A patch made mostly of loops, where nonpolar side chains lie among polar groups and charges of both signs, poses a mixed chemical problem. A binder must cover the greasy parts while finding partners for the polar groups it cuts off from water. Here the patch belonged to the copper iron binding protein of Helicobacter cetorum, and the binder was a nanobody.

Target sequence: MKASFFVPTITSGSCIERLESYIGDLDGVSHVDVSVAKKKVLVKFSSATSTKAIVEAIRDAGYEAMFNAEEDF

Starting nanobody: EVQLQASGGGLVQPGGSLRLSCAASGITSLINVMSWYRQAPGKQREVVATITSRGRTNYQDSVEGRFTISRDMAKNTVYLQMNSLKPEDTAVYFCNAIIFSSSILEYWGQGTQVTVSS

A model of the two together, with the target as the first chain:
């Protein structure tokens, strides 16, 4: 499964590794792609996790996120 | 009607300090993110600092350690404390508010000029 998340709090000073680590530590996450320019995060994941769990991981990393249901893979 | 009112800009010498304020009115829901942006002459508008409703902050690398964003949740007001100002900080500063509802709602304030000059 793929999902896109809008993360308006990403800046040039953001620690992208921290963000990737919090998301990637979730069971079922296989790939995380962060676009600083677009303020978006793309996640590939299995049914072992959910879009809600991914949003919470992004928040725990110190950012704010909304799952973008209208965005395609 | 939603309004974001930014204030606190001015002329200051290098090494000086300014404090910007931006009050949001006409909003009854939670503001998920408040931010400061700036635009220097001939440059694109860029994010300077963001703060979430949980109080988490993020900064542009060129201002980290010198600028502090904060918010007063009760007043729907965001602040930017700018210390150790440099000529390259000269810009029009804009505040921004983002609300997550059924869609993403984004609001911009009018800019306030900050000039750092000896």
């Amino acid at each position: 499964m793929k999902a896109s998340f809008f993360v308006p709090t990403i800046t040039s000073g953001s620690c992208i590794e921290r963000l990737e680590s919090y998301i990637g530590d979730l069971d079922g996450v296989s790939h995380v792609d962060v676009s600083v320019a677009k303020k978006k995060v793309l996640v590939k994941f299995s049914s072992a996790t959910s879009t809600k769990a991914i949003v919470e991981a992004i928040r725990d990393a110190g950012y704010e996120a909304m799952f973008n249901a209208e965005e395609d893979f | 009607e939603v309004q974001l009112q930014a204030s606190g800009g001015g002329l200051v010498q290098p090494g000086g300090s300014l404090r910007l304020s931006c009050a949001a009115s006409g909003i009854t829901s939670l503001i998920n993110v408040m931010s400061w942006y700036r635009q220097a002459p001939g440059k694109q508008r860029e994010v300077v600092a963001t703060i979430t409703s949980r109080g988490r902050t993020n900064y542009q690398d060129s201002v980290e350690g010198r600028f502090t964003i904060s918010r007063d949740m009760a007043k729907n007001t965001v602040y930017l404390q700018m210390n150790s100002l440099k000529p390259e900080d000269t810009a029009v500063y804009f505040c921004n508010a983002i609300i997550f509802s059924s869609s993403i709602l984004e609001y911009w304030g009018q800019g306030t000029q900050v000039t750092v000059s000896s």

The structures were computed, and every effect on binding was predicted from them rather than measured. Numbering runs sequentially along each chain, not by an antibody scheme.

At the start, the nanobody's CDR3 residues I98, F100 and I104 together covered the target's nonpolar F6, P8 and M66. Binder V33 and T50 rested on target T9, while binder N58, Y59 and D61 hydrogen-bonded to target loops. Each variant was compared with the parent sequence, meaning the best design up to that point.

The first variant combined S102T and I104Q in CDR3, and predicted binding was reduced. Binder S102 had only grazed target M66, whereas I104 had lain against both F6 and M66. A polar amide may have suited that greasy surface poorly, but the variant could not be placed reliably on the target.

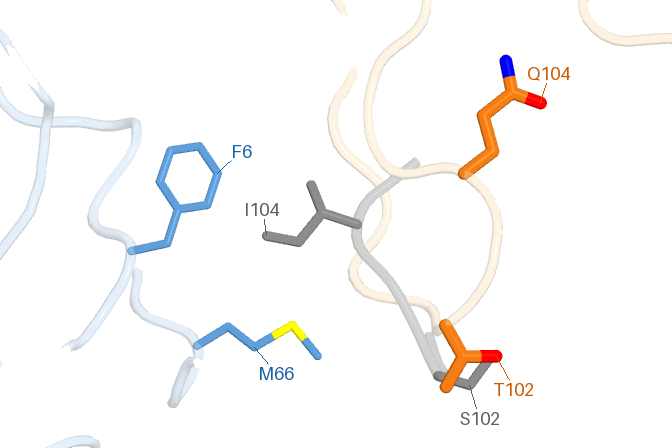
I104Q and S102T are laid onto the parent's pose beside target F6 and M66, with old side chains gray, new ones orange and target residues blue. The close-ups each come from a single predicted structure, whose polar contacts are dashed; the description keeps to bonds found in a majority of the models.

With V33I in CDR1 and T52I, R56H and N58S in CDR2, the nanobody was expected to be a weaker binder. Binder V33 had sat against target T9 and E64, and N58 had hydrogen-bonded to the backbone of target G62. Serine might have fallen short of that backbone, or the isoleucines might have crowded T9; no dependable structure emerged to settle it.

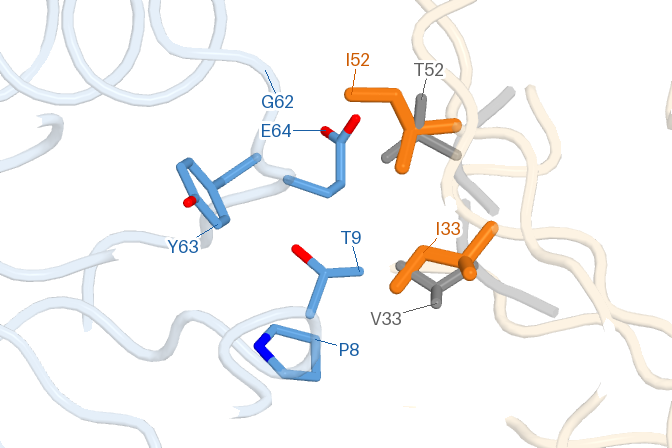
V33I and T52I appear with target P8, T9, G62, Y63 and E64.

V33N, T52N, N58I and S102V together made predicted binding much weaker. The binding geometry was uncertain, but an isoleucine side chain at binder position 58 could not have kept the hydrogen bond to target G62. Asparagine at 33 also put a polar group where valine had packed, so there was more than one plausible cause.

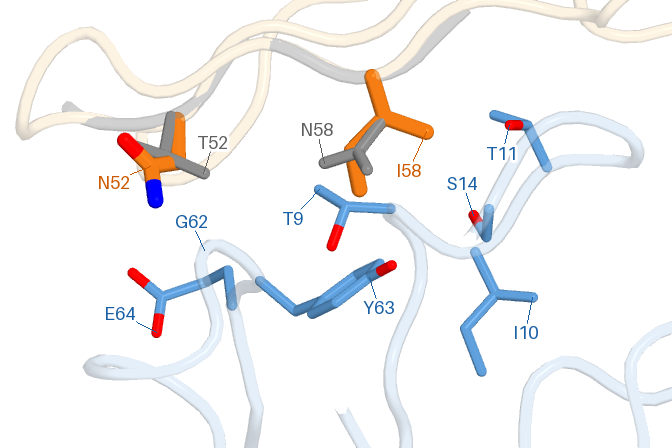
N58I and T52N are overlaid on the parent's pose near target T9, T11, G62 and Y63.

The single CDR3 swap I98F was expected to help. Like isoleucine, phenylalanine lay against target F6 and P8, and binder V33 now reached P8 as well. An aromatic ring offers a broad face to both phenylalanine and proline, which probably improved the fit. The gain came despite the loss of hydrogen bonds from binder Y37 to target K39, from the Y59 backbone to target G13, and from the D61 backbone to target S12. I98F entered the parent sequence.

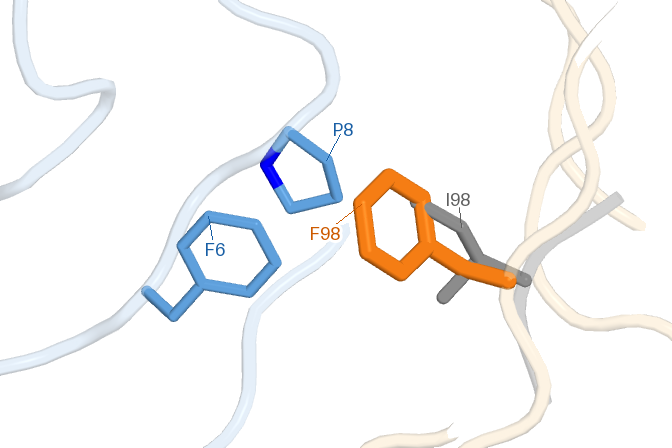
I98F is shown against target F6 and P8.

Next came T50Q, R56H, F98V and I104M, and predicted binding was weaker. Binder positions 50 and 56 kept their partners, but the small V98 touched target P8 without reaching F6, and M104 traded target M66 for P8. Binder V33 also lost P8, while N58 let go of target G62 and Y63. The cost may therefore have been spread across the interface.

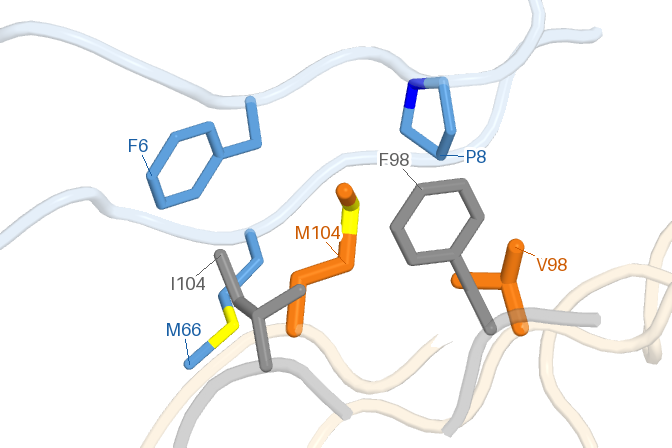
I104M and F98V are drawn with target F6, P8 and M66.

On its own, F100M in CDR3 was expected to hurt. Methionine preserved the contacts with target P8, E64, A65 and M66 but missed F6, and binder V33 slipped off P8. Thinner coverage of the nonpolar patch was the likely reason.

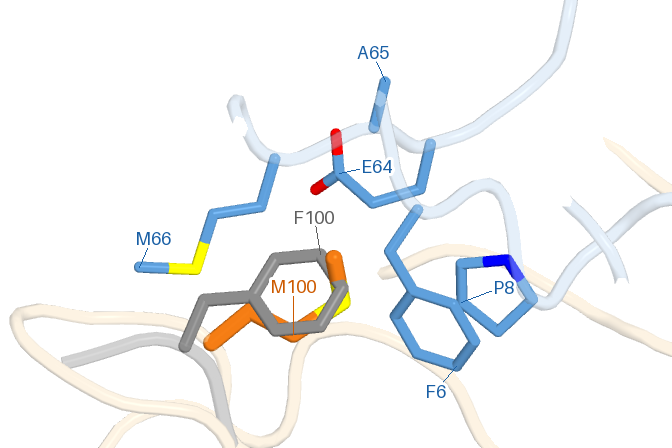
F100M is seen among target F6, P8, E64, A65 and M66.

Pairing R56L with F98P greatly reduced predicted binding. Binder R56 had rested on target G62, and F98 on F6 and P8; their replacements could not be located with confidence. Proline removed the aromatic ring and restricted the backbone, perhaps distorting CDR3, though its effect could not be separated from the leucine's.

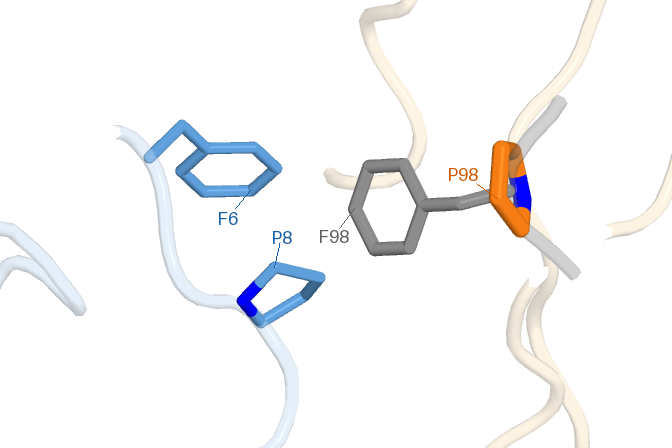
F98P is superimposed on the parent's pose next to target F6 and P8.

A variant carrying Y59R and F100S was expected to be a much weaker binder, and its model was unreliable. Binder Y59 had bonded to target T11 through its backbone, which arginine could in principle also do. The likelier problem was at position 100, where a small polar serine could hardly fill the space of a ring spanning target F6, P8 and E64 through M66.

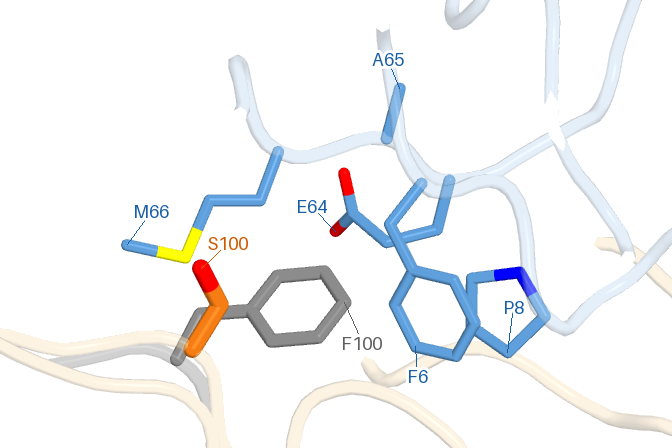
F100S is laid onto the parent's pose amid target F6, P8, E64, A65 and M66.

When R56D in CDR2 accompanied F100M, predicted binding was greatly improved. Methionine made the same contacts as when tried alone, and aspartate rested on target G62 just as arginine had. Because F100M alone had been unfavorable, the comparison pointed to R56D as the source of the gain.

The contacts did not explain this, but charge offered a possible reason. In the starting model, though not in the immediate parent, binder R56 had lain close to target R18, and an acidic side chain would suit that positive neighborhood better. Both swaps were carried forward, showing how a swap can be inherited without being beneficial itself.

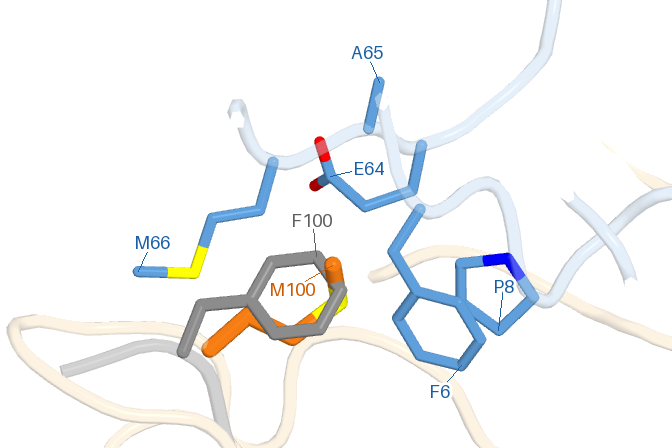
F100M is pictured with target F6, P8, E64, A65 and M66.

Predicted binding was reduced by the CDR2 swaps R54N and Y59L. In the parent sequence, binder R54 formed a salt bridge with target E64, hydrogen-bonded to the Y63 backbone and leaned on target R59 despite their shared charge. Asparagine made no lasting contact. Binder L59 kept the backbone bond to target T11, so losing the arginine seemed the more probable cause.

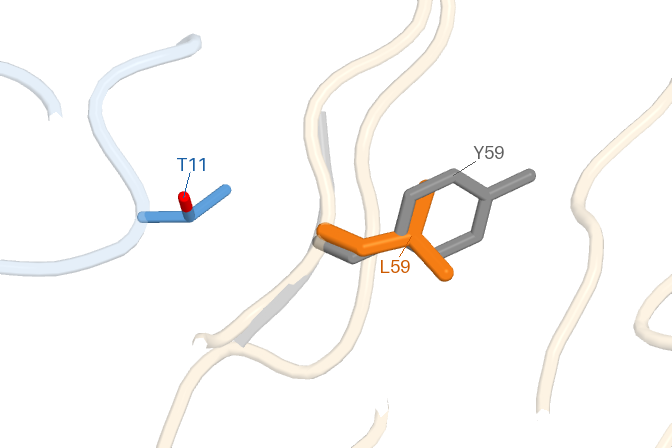
Y59L is shown beside target T11.

T52V with I104M was expected to hurt considerably. Yet binder V52 skimmed target T9, Y63 and E64 as threonine had, and M104 still covered target F6 and M66. Binder R54 and N58 even gained hydrogen bonds. The contacts left this large drop unexplained.

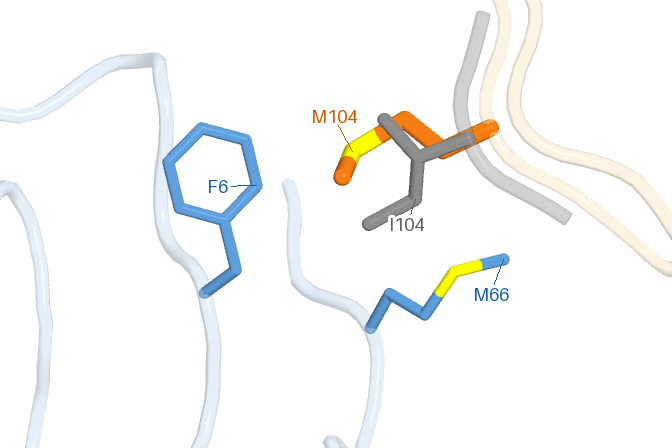
I104M appears alongside target F6 and M66.

For the combination of V33L, D56Y, F98L and S102L, predicted binding was far weaker. No trustworthy arrangement of the complex was found. The variant gave up both the aspartate by target G62 and the ring on target F6 and P8, and it added bulk near T9, any of which could have contributed.

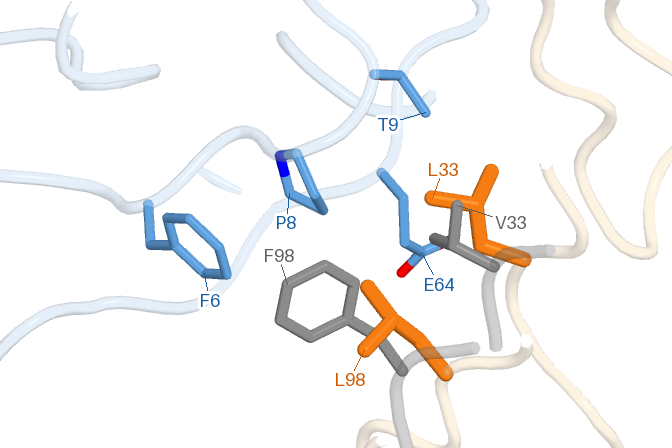
V33L and F98L are displayed with target F6, P8, T9 and E64.

R54S, D56R, F98I and E106D gave a nanobody expected to be a far weaker binder. Serine lost the hold that binder R54 had on target R59, Y63 and E64, and the restored R56 sat near the like charge of target R18. Binder I98 still touched F6 and P8, while position 106 had no stable contact in either form. The result fitted the idea that charge placement in CDR2 mattered, without isolating it.

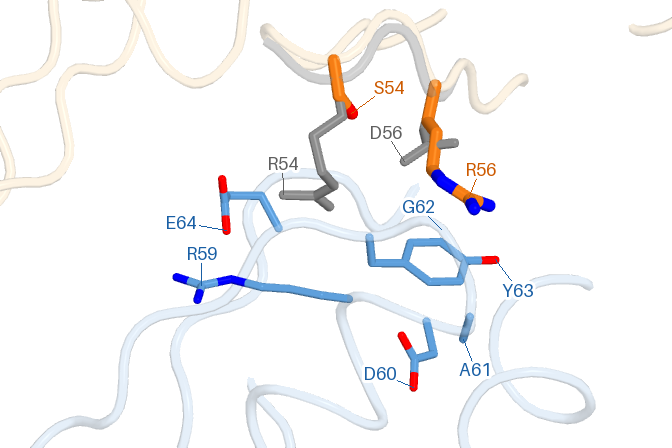
D56R and R54S are drawn with the target stretch from R59 to E64.

With T57P and Y59N in CDR2 plus S101Q and I104V in CDR3, predicted binding was stronger. Locally little was gained: binder P57 made no steady contact, N59 kept the backbone bond to target T11, Q101 only brushed M66, and V104 held F6 but lost M66. Elsewhere, binder T52 settled onto target Y63 and D61 gained packing and a backbone hydrogen bond with target S12, although N58 lost contact with T11. A subtle reshaping of CDR2 may have been responsible, but no single swap could be credited. All four joined the parent sequence.

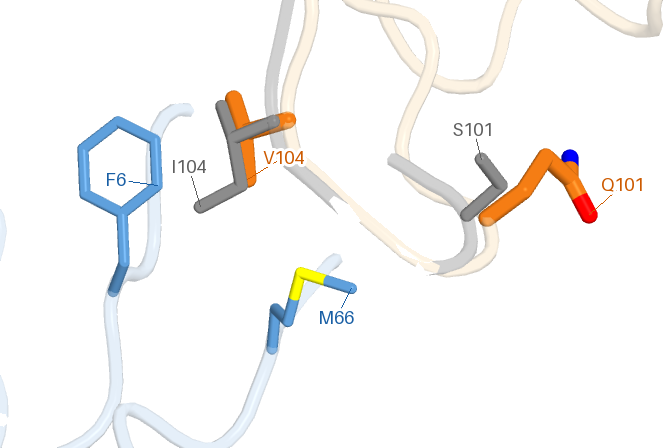
I104V and S101Q are seen near target F6 and M66.

V33R and S103Y were expected to hurt badly. Binder V33 had fitted against target T9 and E64, whereas S103 had scarcely met M66. Arginine might look like a partner for target E64, but it may have been too long for the space valine occupied. The model was too uncertain to check this.

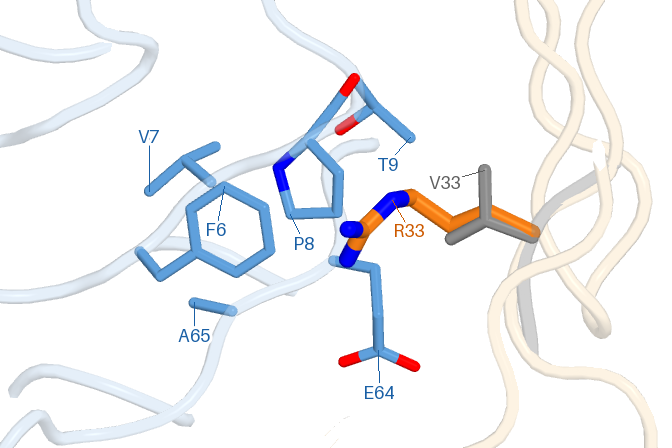
V33R is overlaid on the parent's pose near target P8, T9 and E64.

After the swaps N32K, V33P, T50S and D56S, predicted binding was sharply reduced, with no convincing placement on the target. Binder N32 had been marginal, but V33 and T50 had both pressed on target T9, and T50 had also bonded to its backbone. Disturbed packing there, or the missing negative charge at binder position 56, could have accounted for the loss.

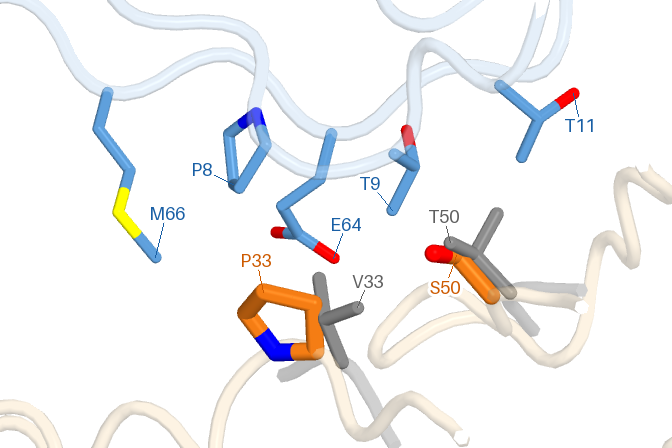
V33P and T50S are shown with target P8, T9, T11, E64 and M66.

The variant with V33R, T50H, N58M and N59H was expected to be a much weaker binder. Its new contacts could not be established. Larger side chains at binder positions 33 and 50 may have crowded target T9, and methionine lacked the amide with which N58 had bonded to the backbone of target G62.

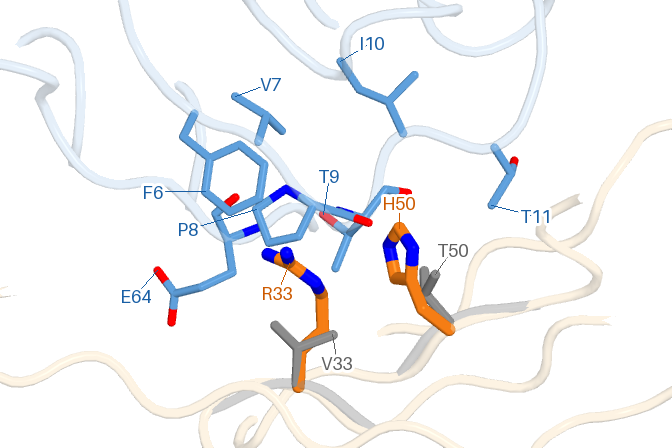
V33R and T50H are superimposed on the parent's pose by target P8, T9, T11 and E64.

The best design overall carried R56D, T57P, Y59N, I98F, F100M, S101Q and I104V. Its predicted binding was far stronger than that of the starting nanobody, and its interface was modeled with confidence.

Final nanobody: EVQLQASGGGLVQPGGSLRLSCAASGITSLINVMSWYRQAPGKQREVVATITSRGDPNNQDSVEGRFTISRDMAKNTVYLQMNSLKPEDTAVYFCNAFIMQSSVLEYWGQGTQVTVSS

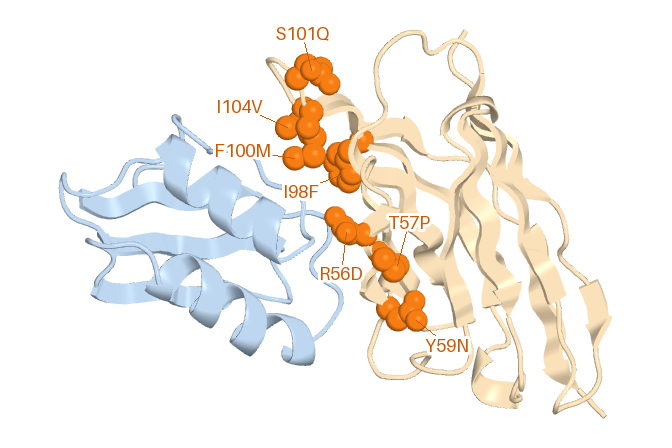
The whole final complex is shown with the target pale blue, the binder pale orange and the side chains that differ from the start as orange spheres.

For this target, the predictions favored nonpolar CDR3 side chains over target F6, P8 and M66, notably an aromatic ring at binder position 98. Position 100 suited a large hydrophobic residue, with phenylalanine ahead of methionine in the direct comparison, and 104 accommodated isoleucine or valine. In CDR2 they favored aspartate at 56, arginine at 54 to pair with target E64, and asparagine at 58 to reach the G62 backbone. Binder position 59 held target T11 through its backbone, and framework D61 supplied hydrogen bonds to target S12 and S14.

Compact V33 and T50 remained the preferred partners for target T9, although their alternatives were tried only alongside other swaps. With the same caution, the predictions argued against extra bulk at those two positions, a positive charge at 56, proline at 98, and polar side chains at 100 or 104, where the binder covered the target's nonpolar patch.